# A Nanobody on an SCP2 Domain: Eighteen Positions of Argument at One InterfaceThe surface at issue is a patch of helices and the loops beside them, where greasy side chains lie among acidic and polar ones. It belongs to an SCP2 domain-containing protein from Cordycipitaceae, a family of fungi; SCP2 domains are known for binding lipids. The binder is a nanobody, which meets the patch with its three variable loops (CDRs) and part of its framework. Nothing here was made or tested in a laboratory: the structures, like the effects on binding, are computed.

Target sequence: MSVSNEKIPASQLFDVINEQLSENPDEVRDAIKKGNGIFAFTIKGNSGVTDSWHVDLKSTGRVGKGIGEKPSVTVVLDEDNFTKLFLGQANPQNLFMTGKLKIKGNLMKAMALQPILQVIRVKAKL

Starting binder sequence: QVKLQQSGGGLVQPGGSLRLSCAASESIFGVSLWGWYRQAPGNQRELVATILNGDSTTYADSVKGRFTISRDNAKNTVYLQMNNLEPGDTAVYYCNLLSRSRSRRLRDYWGQGTQVTVSS

Folding the sequences together gives this model.
Amino acid sequence: MSVSNEKIPASQLFDVINEQLSENPDEVRDAIKKGNGIFAFTIKGNSGVTDSWHVDLKSTGRVGKGIGEKPSVTVVLDEDNFTKLFLGQANPQNLFMTGKLKIKGNLMKAMALQPILQVIRVKAKL
Amino acid sequence: QVKLQQSGGGLVQPGGSLRLSCAASESIFGVSLWGWYRQAPGNQRELVATILNGDSTTYADSVKGRFTISRDNAKNTVYLQMNNLEPGDTAVYYCNLLSRSRSRRLRDYWGQGTQVTVSS
Repeated sequence: MSVSNEKIPASQLFDVINEQLSENPDEVRDAIKKGNGIFAFTIKGNSGVTDSWHVDLKSTGRVGKGIGEKPSVTVVLDEDNFTKLFLGQANPQNLFMTGKLKIKGNLMKAMALQPILQVIRVKAKL
Repeated sequence: QVKLQQSGGGLVQPGGSLRLSCAASESIFGVSLWGWYRQAPGNQRELVATILNGDSTTYADSVKGRFTISRDNAKNTVYLQMNNLEPGDTAVYYCNLLSRSRSRRLRDYWGQGTQVTVSS
């Protein structure tokens, strides 16, 4: 079941996150422990459409549509920078300092996004 | 297990063009995020371009307008067309695939690297 918005192609990455969380209980437990909160994302698509998702790292360990209930932090960024953030090719501090990421709520949790995303991702090295 | 085989690259004069290819050894199912990265000596590896399902692309600012990422799903292959090359584009270029294959885990797969040298 997809949570993506066709008008924001980078939102497919939320389906990736959701699949990783649903299929990897140990990674979910670790991600909940590290996150201990609800992380909301408001993404501005290249088309001009804006939409939101949340990653619940407090109870469910799942992705949902919308900002969720009482998110610990909401980050606002465009879809290109979201893709870079997911890939570990940008960090939240640099994006924030350059105005490419805006933060509502807990600043320290926003700065922890990169290590949290890395716990969710598993890399295959050959 | 998925292996990525790169081809292309080489020596080219400034203003020239090259096309890099990267083929996966087996079919990829589900969401896939292909990427090209490059690394010059003494520098960190940097993102050059990505492509998601539905041909959504992202580019580094330094290559916008000059480089084009594309994919051929029937061949499980991603391409990087590099036009108007500059000496600053000299690097080893790596392809990357982030996807879920037959395992239930999301995996990064990396190609072996291809040298691109832009020199007069």

Residues are numbered sequentially along each chain, not by an antibody scheme. In the starting model, CDR1 places binder V31 against target V16 and L33 against L87. In CDR2, the backbone of N53 hydrogen-bonds to Q12, S56 rests on P9, and T58 hydrogen-bonds to D80. Framework residues Y37 and L47 cover Q89. CDR3 brings charge: R104 and R105 form salt bridges with target E23 and E27, and D108 with R121, while L106 lies against V16 and Q20. This design is the first running best.

## 1. G54K

The substitution G54K is in CDR2. The old glycine has no steady contact with the target. The binder is changed by G54K, and what follows for binding, by prediction, is impairment; the running best stays as it was. The new lysine finds no steady partner either, while L47 loses its backbone hydrogen bond to target Q89. A long, charged side chain without a partner probably brings little here.

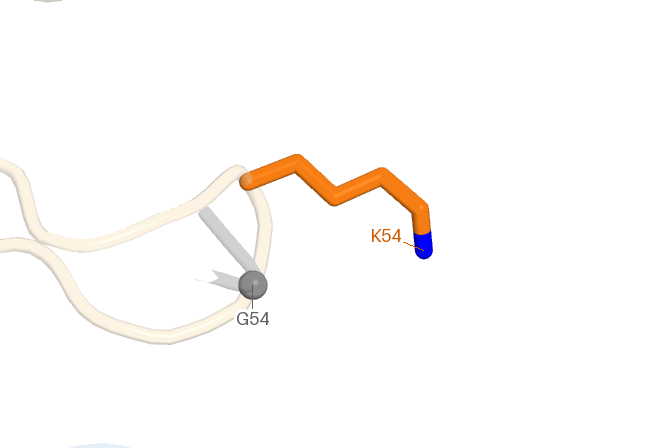
Close-up of G54K, with the old binder laid onto the new pose, the old side chain gray and the new one orange; no target residue (blue elsewhere) is close enough to be drawn. Only one of the repeated predictions is pictured each time, with dashes for its possible hydrogen bonds; the text counts only contacts that most of the models share.

## 2. L52D

L52D also falls in CDR2, where the leucine lightly brushes target P9, A10, Q12 and L13. The target is predicted to associate far less readily with this variant than with the running best, which is kept. The model settles on no reliable pose, so there are no new contacts to read. The likely reason is that aspartate sets a charge against a largely greasy surface.

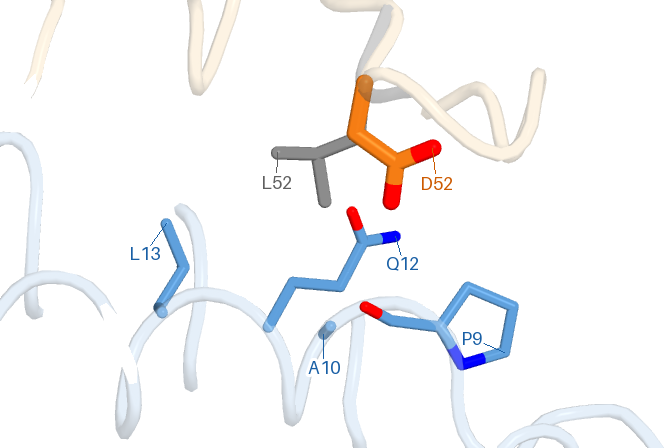
Close-up of L52D, laid onto the earlier design's pose, near target P9, A10, Q12 and L13.

## 3. G54K and S56G

This variant pairs G54K with S56G, both in CDR2. G54 has no steady contact, and S56 rests on target P9. Seemingly, the variant's predicted affinity for the target is higher than that of the running best, and both substitutions are carried forward. The backbone of K54 now hydrogen-bonds to Q12, while G56 only grazes P9. Since G54K alone was predicted to impair binding, S56G makes the difference in its company, perhaps because small, flexible glycine lets the loop settle.

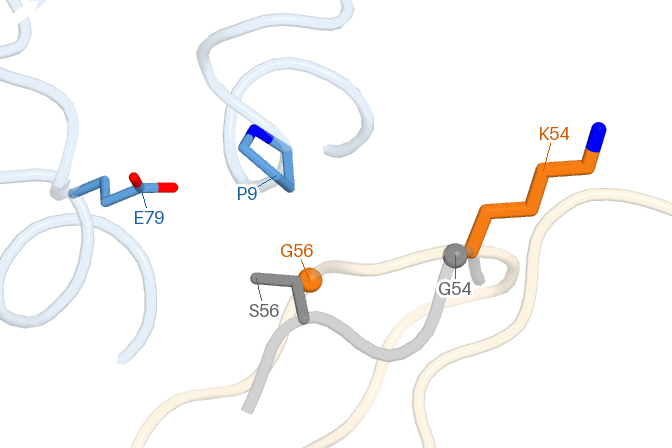
Close-up of S56G and G54K, with target P9 and E79.

## 4. R100N

R100N is in CDR3, where the arginine hydrogen-bonds to target Q20. Think of R100N as an upgrade to predicted binding; it joins the running best. N100 makes only slight contact with E19 and Q20. Elsewhere, L33 gains contact with F86 and T50 with L87, while L98 gives up F86. The shorter side chain may fit more easily, but the contacts do not clearly explain the gain.

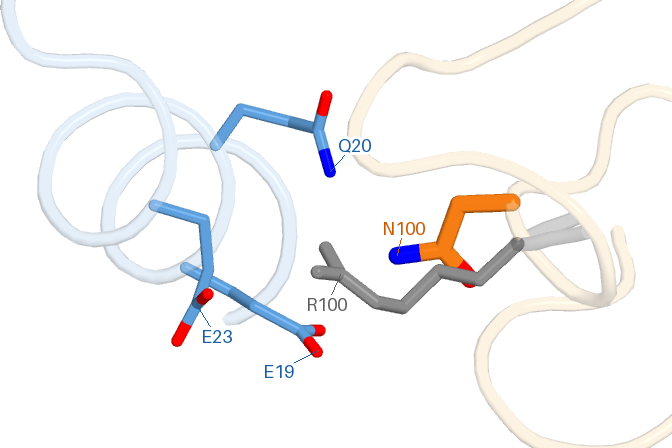
Close-up of R100N, with target E19, Q20 and E23.

## 5. R105V

R105V changes a CDR3 arginine that forms a salt bridge with target E27 and lies against V122. The substitution appears strongly detrimental to predicted binding, and the running best is unchanged. V105 keeps its contact with V122 but has no charge to offer E27, which is the probable cause. Two CDR2 contacts also go: T50 with L87, and the hydrogen bond from T58 to D80.

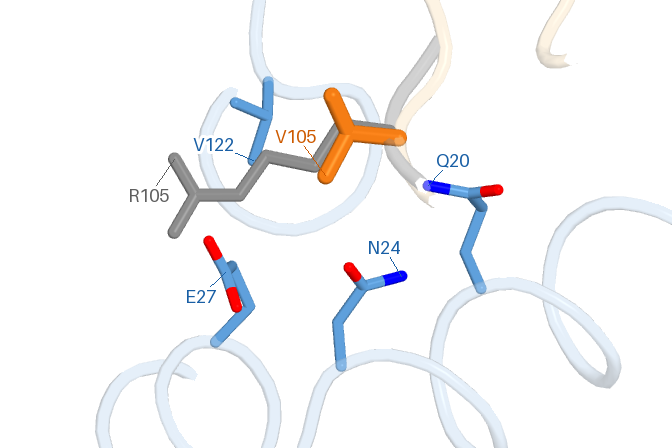
Close-up of R105V, with target Q20, N24, E27 and V122.

## 6. L33W

L33W is in CDR1, where the leucine sits against target F86 and L87. The binder is changed by L33W, and the predicted consequence for binding is severe impairment; L33 stays. No dependable pose emerges, so the fate of the old contacts cannot be read. Tryptophan is greasy, as the site would seem to ask, but it is probably too large for the space.

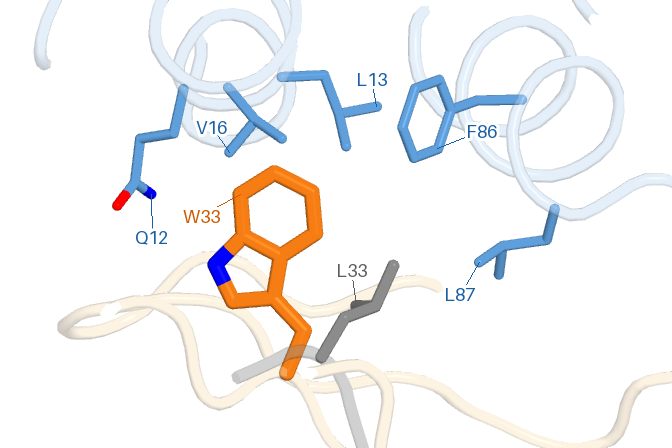
Close-up of L33W, with target Q12, L13, V16, F86 and L87.

## 7. R104G

R104G removes a CDR3 side chain. In the running best, it is the backbone of R104 that hydrogen-bonds to target Q20 and N24. The target is predicted to associate less readily with this variant, so R104 is retained. G104 just skims E23, and both hydrogen bonds are gone. L98 gains F86 and R105 gains a hydrogen bond to N24, but L33 loses F86 and T50 loses L87. Glycine, flexible and uncharged, probably holds this stretch less firmly beside an acidic residue.

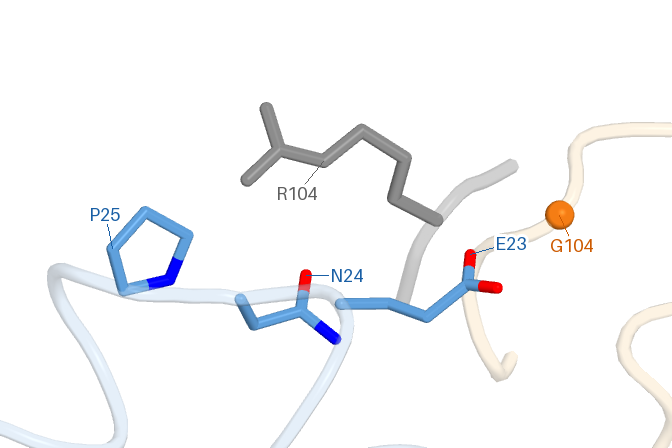
Close-up of R104G, with target E23, N24 and P25.

## 8. V31N and L98W

This variant joins V31N in CDR1 to L98W in CDR3. V31 lies against target V16; L98 has faint contact with F86, L87 and R121. Seemingly, the variant's predicted affinity is far lower than that of the running best, which stands. Neither new residue can be placed with confidence. A polar asparagine facing V16 and a bulky tryptophan are both plausible causes, and the pair does not separate them.

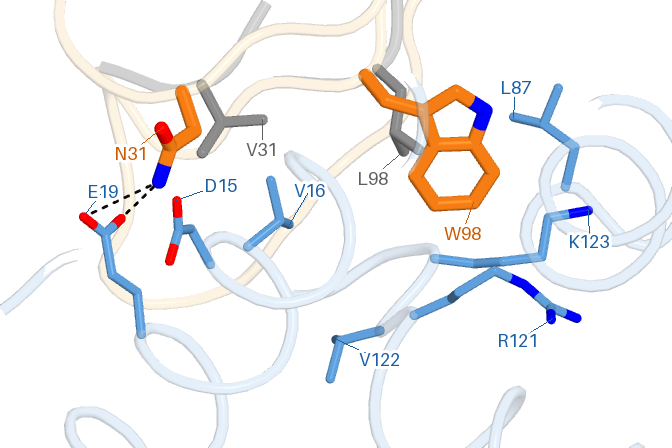
Close-up of L98W and V31N, with target V16, E19, L87, R121 and V122 among the residues drawn.

## 9. R107Y and Y109Q

R107Y and Y109Q both fall late in CDR3, near target A124. R107 rests against that alanine, and Y109 lightly meets it. Think of the pair as a downgrade to predicted binding; neither substitution is kept. Y107 and Q109 have no steady contact with the target, and T50 also leaves L87. The loss of contact around A124 may explain the result, though the two shares cannot be told apart.

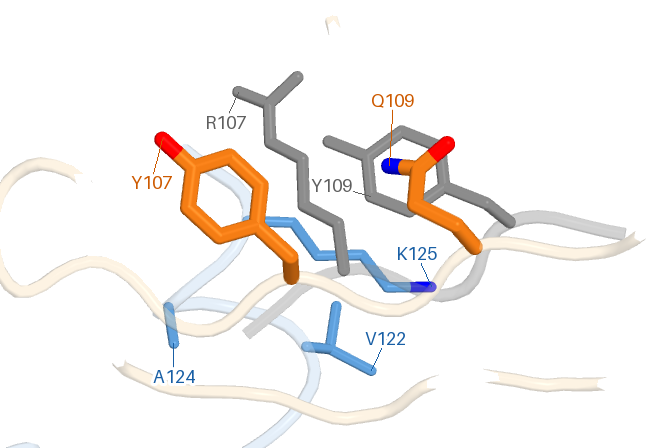
Close-up of R107Y and Y109Q, with target V122, A124 and K125.

## 10. G56S and Y59W

G56S restores the starting serine in CDR2, and Y59W enlarges a nearby aromatic residue. G56 grazes target P9 and Q12; Y59 grazes K84. Together they appear strongly detrimental to predicted binding, and the running best remains.

Yet the new residues make more contacts: S56 sits on P9 and hydrogen-bonds to E79, while the backbone of W59 hydrogen-bonds to K84. L52 shifts from L13 to A10, R105 gains a hydrogen bond to N24, and L106 reaches F86. Against this, L33 loses F86 and T50 loses L87. Added bulk may disturb the loop, but the contacts do not settle it.

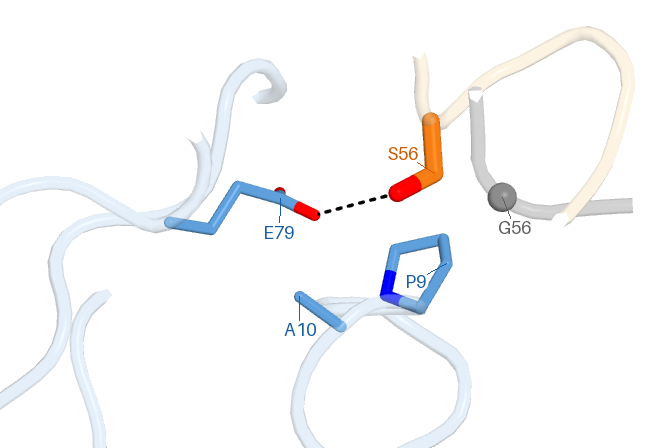
Close-up of G56S, with target P9, A10 and E79.

## 11. K54L and L98W

K54L in CDR2 is combined with L98W in CDR3. K54 lies along target Q12 and hydrogen-bonds to it through its backbone; L98 lightly touches F86, L87 and R121. The binder is changed by both substitutions, and the predicted result for binding is marked impairment, so neither is adopted. The model gives no trustworthy pose. The bulk of tryptophan at 98 may again be at fault, but K54L is not tested apart from it.

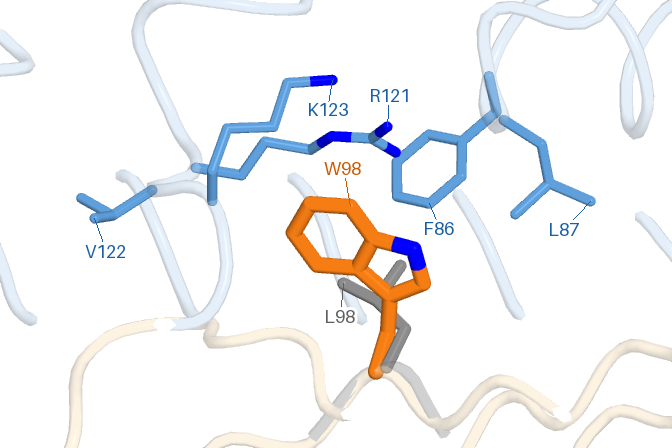
Close-up of L98W, laid onto the earlier design's pose, with target F86, L87, R121, V122 and K123.

## 12. R105S and Y109V

Both substitutions are in CDR3. R105 holds its salt bridge with target E27 and leans on V122, while Y109 has slight contact with A124. The target is predicted to associate far less readily with this variant than with the running best, which is retained. S105 merely grazes Q20, and V109 has no steady contact. T50 leaves L87, and the salt bridge between K64 and D80 is lost. Serine cannot answer the charge of E27, a likely contributor, although Y109V may share the blame.

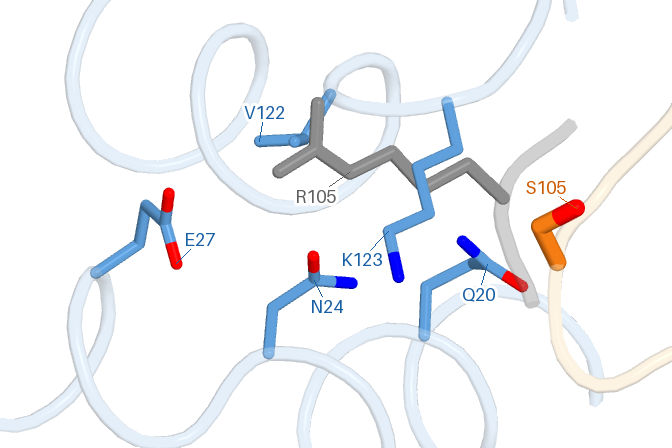
Close-up of R105S, with target Q20, N24, E27, V122 and K123.

## 13. N53L and R107K

N53L is in CDR2, where the asparagine grazes target Q12; R107K is in CDR3, where the arginine rests against A124. Seemingly, the variant's predicted affinity is about the same as that of the running best, and neither substitution is carried forward. The backbone of L53 hydrogen-bonds to Q12, K107 lightly meets V122, and L33 loses L87. Lysine preserves the positive charge at 107, which may help explain the small effect, though two opposing effects could also cancel.

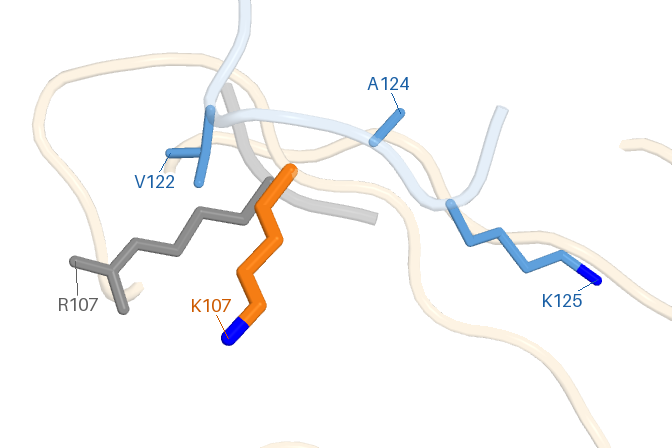
Close-up of R107K, with target V122, A124 and K125.

## 14. L98D and R105L

This CDR3 variant combines L98D with R105L. L98 makes light contact with target F86, L87 and R121; R105 pairs with E27 and rests on V122. Think of the combination as a severe downgrade to predicted binding; the running best stands. No reliable pose is found. Aspartate brings charge close to greasy F86 and L87, while leucine removes the positive partner of E27. Either could be responsible.

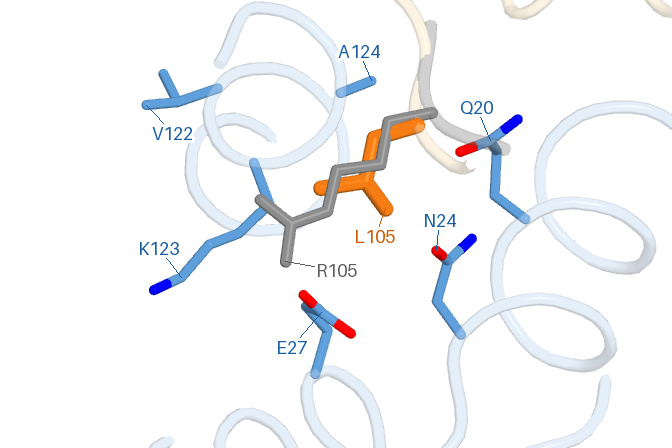
Close-up of R105L, with target Q20, N24, E27, V122, K123 and A124.

## 15. L33I and D55G

L33I in CDR1 is paired with D55G in CDR2. L33 sits against target F86 and L87, whereas D55 has no steady contact. Together they appear highly beneficial to predicted binding, and both enter the running best. I33 now has only light contact with L13, F86 and L87.

The backbones of G55 and N53 each hydrogen-bond to Q12, R104 forms a salt bridge with E27, and L106 shares a backbone-to-backbone hydrogen bond with I120. The salt bridge from K64 to D80 is lost. Flexible glycine may let CDR2 meet Q12 more closely, but the pair leaves each substitution's share unknown.

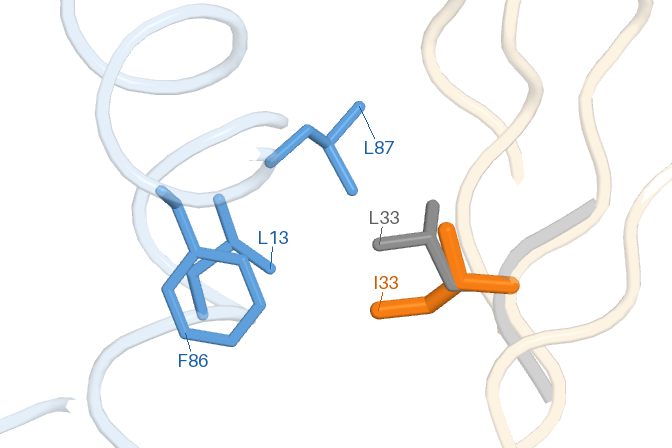
Close-up of L33I, with target L13, F86 and L87.

## 16. L98I

L98I exchanges one greasy CDR3 residue for another. L98 lies against target R121. The binder is changed by L98I, and what follows for binding is, by prediction, no clear net effect; leucine stays. I98 slightly touches L87 and R121. L47 gains L87 and K54 gains contact with Q12, but N53 loses its backbone hydrogen bond to Q12 and R104 its salt bridge with E27. The similar size and greasiness of the two side chains probably account for the small change.

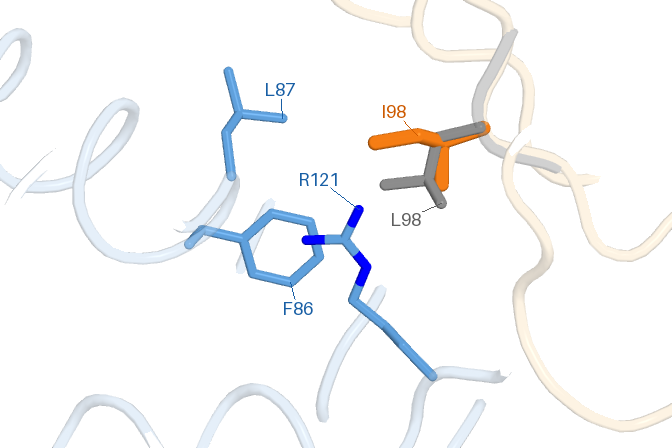
Close-up of L98I, with target F86, L87 and R121.

## 17. D108E

D108E lengthens an acidic side chain in CDR3 that forms a salt bridge with target R121. The target is predicted to associate with this variant about as readily as with the running best, which keeps D108. E108 only brushes L126. R104 loses its salt bridge with E27, and R105 loses both its contact with I120 and its side-chain hydrogen bond to the backbone of Q118. The negative charge survives, but the contacts do not explain why so many losses cost so little.

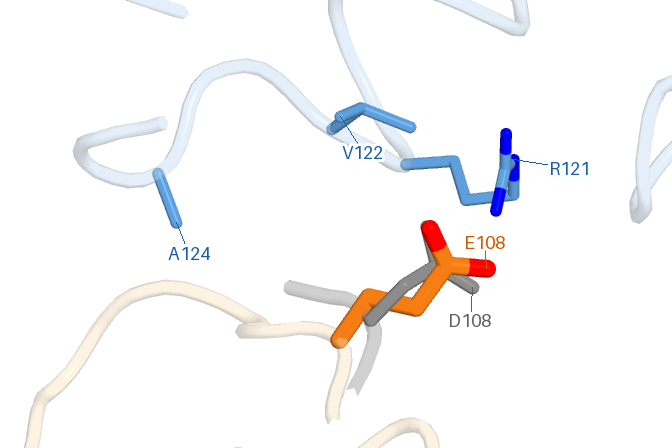
Close-up of D108E, with target R121, V122 and A124.

## 18. L52H and R107L

L52H in CDR2 is joined by R107L in CDR3. L52 nestles against target A10, Q12 and L13, while R107 slightly touches V122. Seemingly, the variant's predicted affinity is far lower than that of the running best, and neither substitution is kept. H52 stays beside A10 and L13 and hydrogen-bonds to T83; L107 rests on V122, and I33 gains L13. However, T50 leaves L87, and N53 and K54 lose their backbone hydrogen bonds to Q12. Polar histidine may suit this greasy spot poorly, though R107L could contribute.

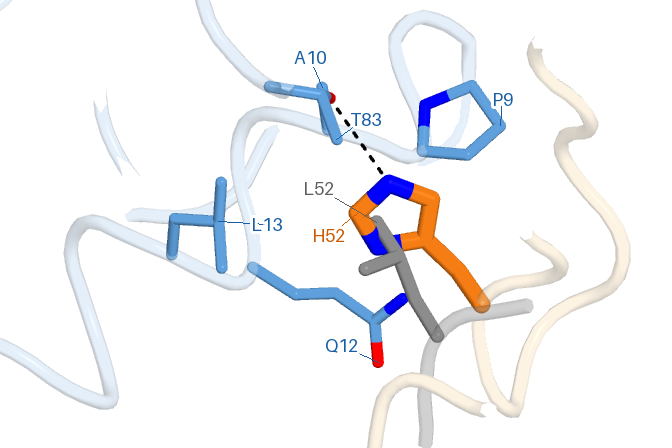
Close-up of L52H, with target P9, A10, Q12, L13 and T83.

## The final design

The overall best is the variant that gained L33I and D55G. It differs from the start by L33I, G54K, D55G, S56G and R100N, and its predicted binding is far better.

Final binder sequence: QVKLQQSGGGLVQPGGSLRLSCAASESIFGVSIWGWYRQAPGNQRELVATILNKGGTTYADSVKGRFTISRDNAKNTVYLQMNNLEPGDTAVYYCNLLSNSRSRRLRDYWGQGTQVTVSS

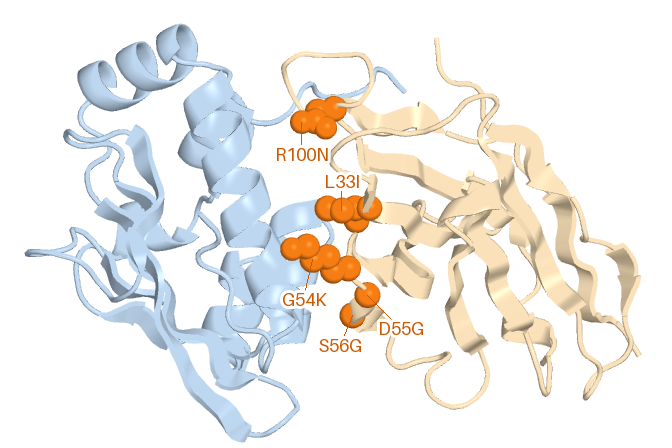
The whole final complex, with the target pale blue, the binder pale orange, and the side chains that differ from the start shown as orange spheres.

## What this target wants from a binder

The predictions favor a greasy residue at binder position 52, against target A10 and L13. Aspartate there is strongly disfavored on its own, and histidine fares badly in company. Position 33 favors a medium-sized greasy residue near F86 and L87: tryptophan is predicted to be far worse, while isoleucine belongs to the most successful pair. At 98, leucine and isoleucine are about equal; tryptophan and aspartate appear only in failing pairs, so the case against them is suggestive.

CDR2 favors small residues at 55 and 56, with the backbones of 53, 54 and 55 meeting Q12. Lysine at 54 is predicted to help only alongside glycine at 56, so the two are best considered together. The benefit of glycine at 55 is not separated from that of isoleucine at 33.

In CDR3, arginine at 105 is the clearest charged requirement, facing E27: valine alone is predicted to be far worse, and serine and leucine fail in pairs. Arginine is also preferred over glycine at 104, near E23 and E27. An acidic residue suits position 108, near R121, with aspartate and glutamate about equal. Asparagine is favored over arginine at 100, for reasons the contacts leave open.

What to avoid, then, is charge against the greasy patch, excess bulk at 33, and the loss of positive charge opposite E27. A count of contacts is a poor guide by itself: some variants gain several and are still predicted to bind far worse.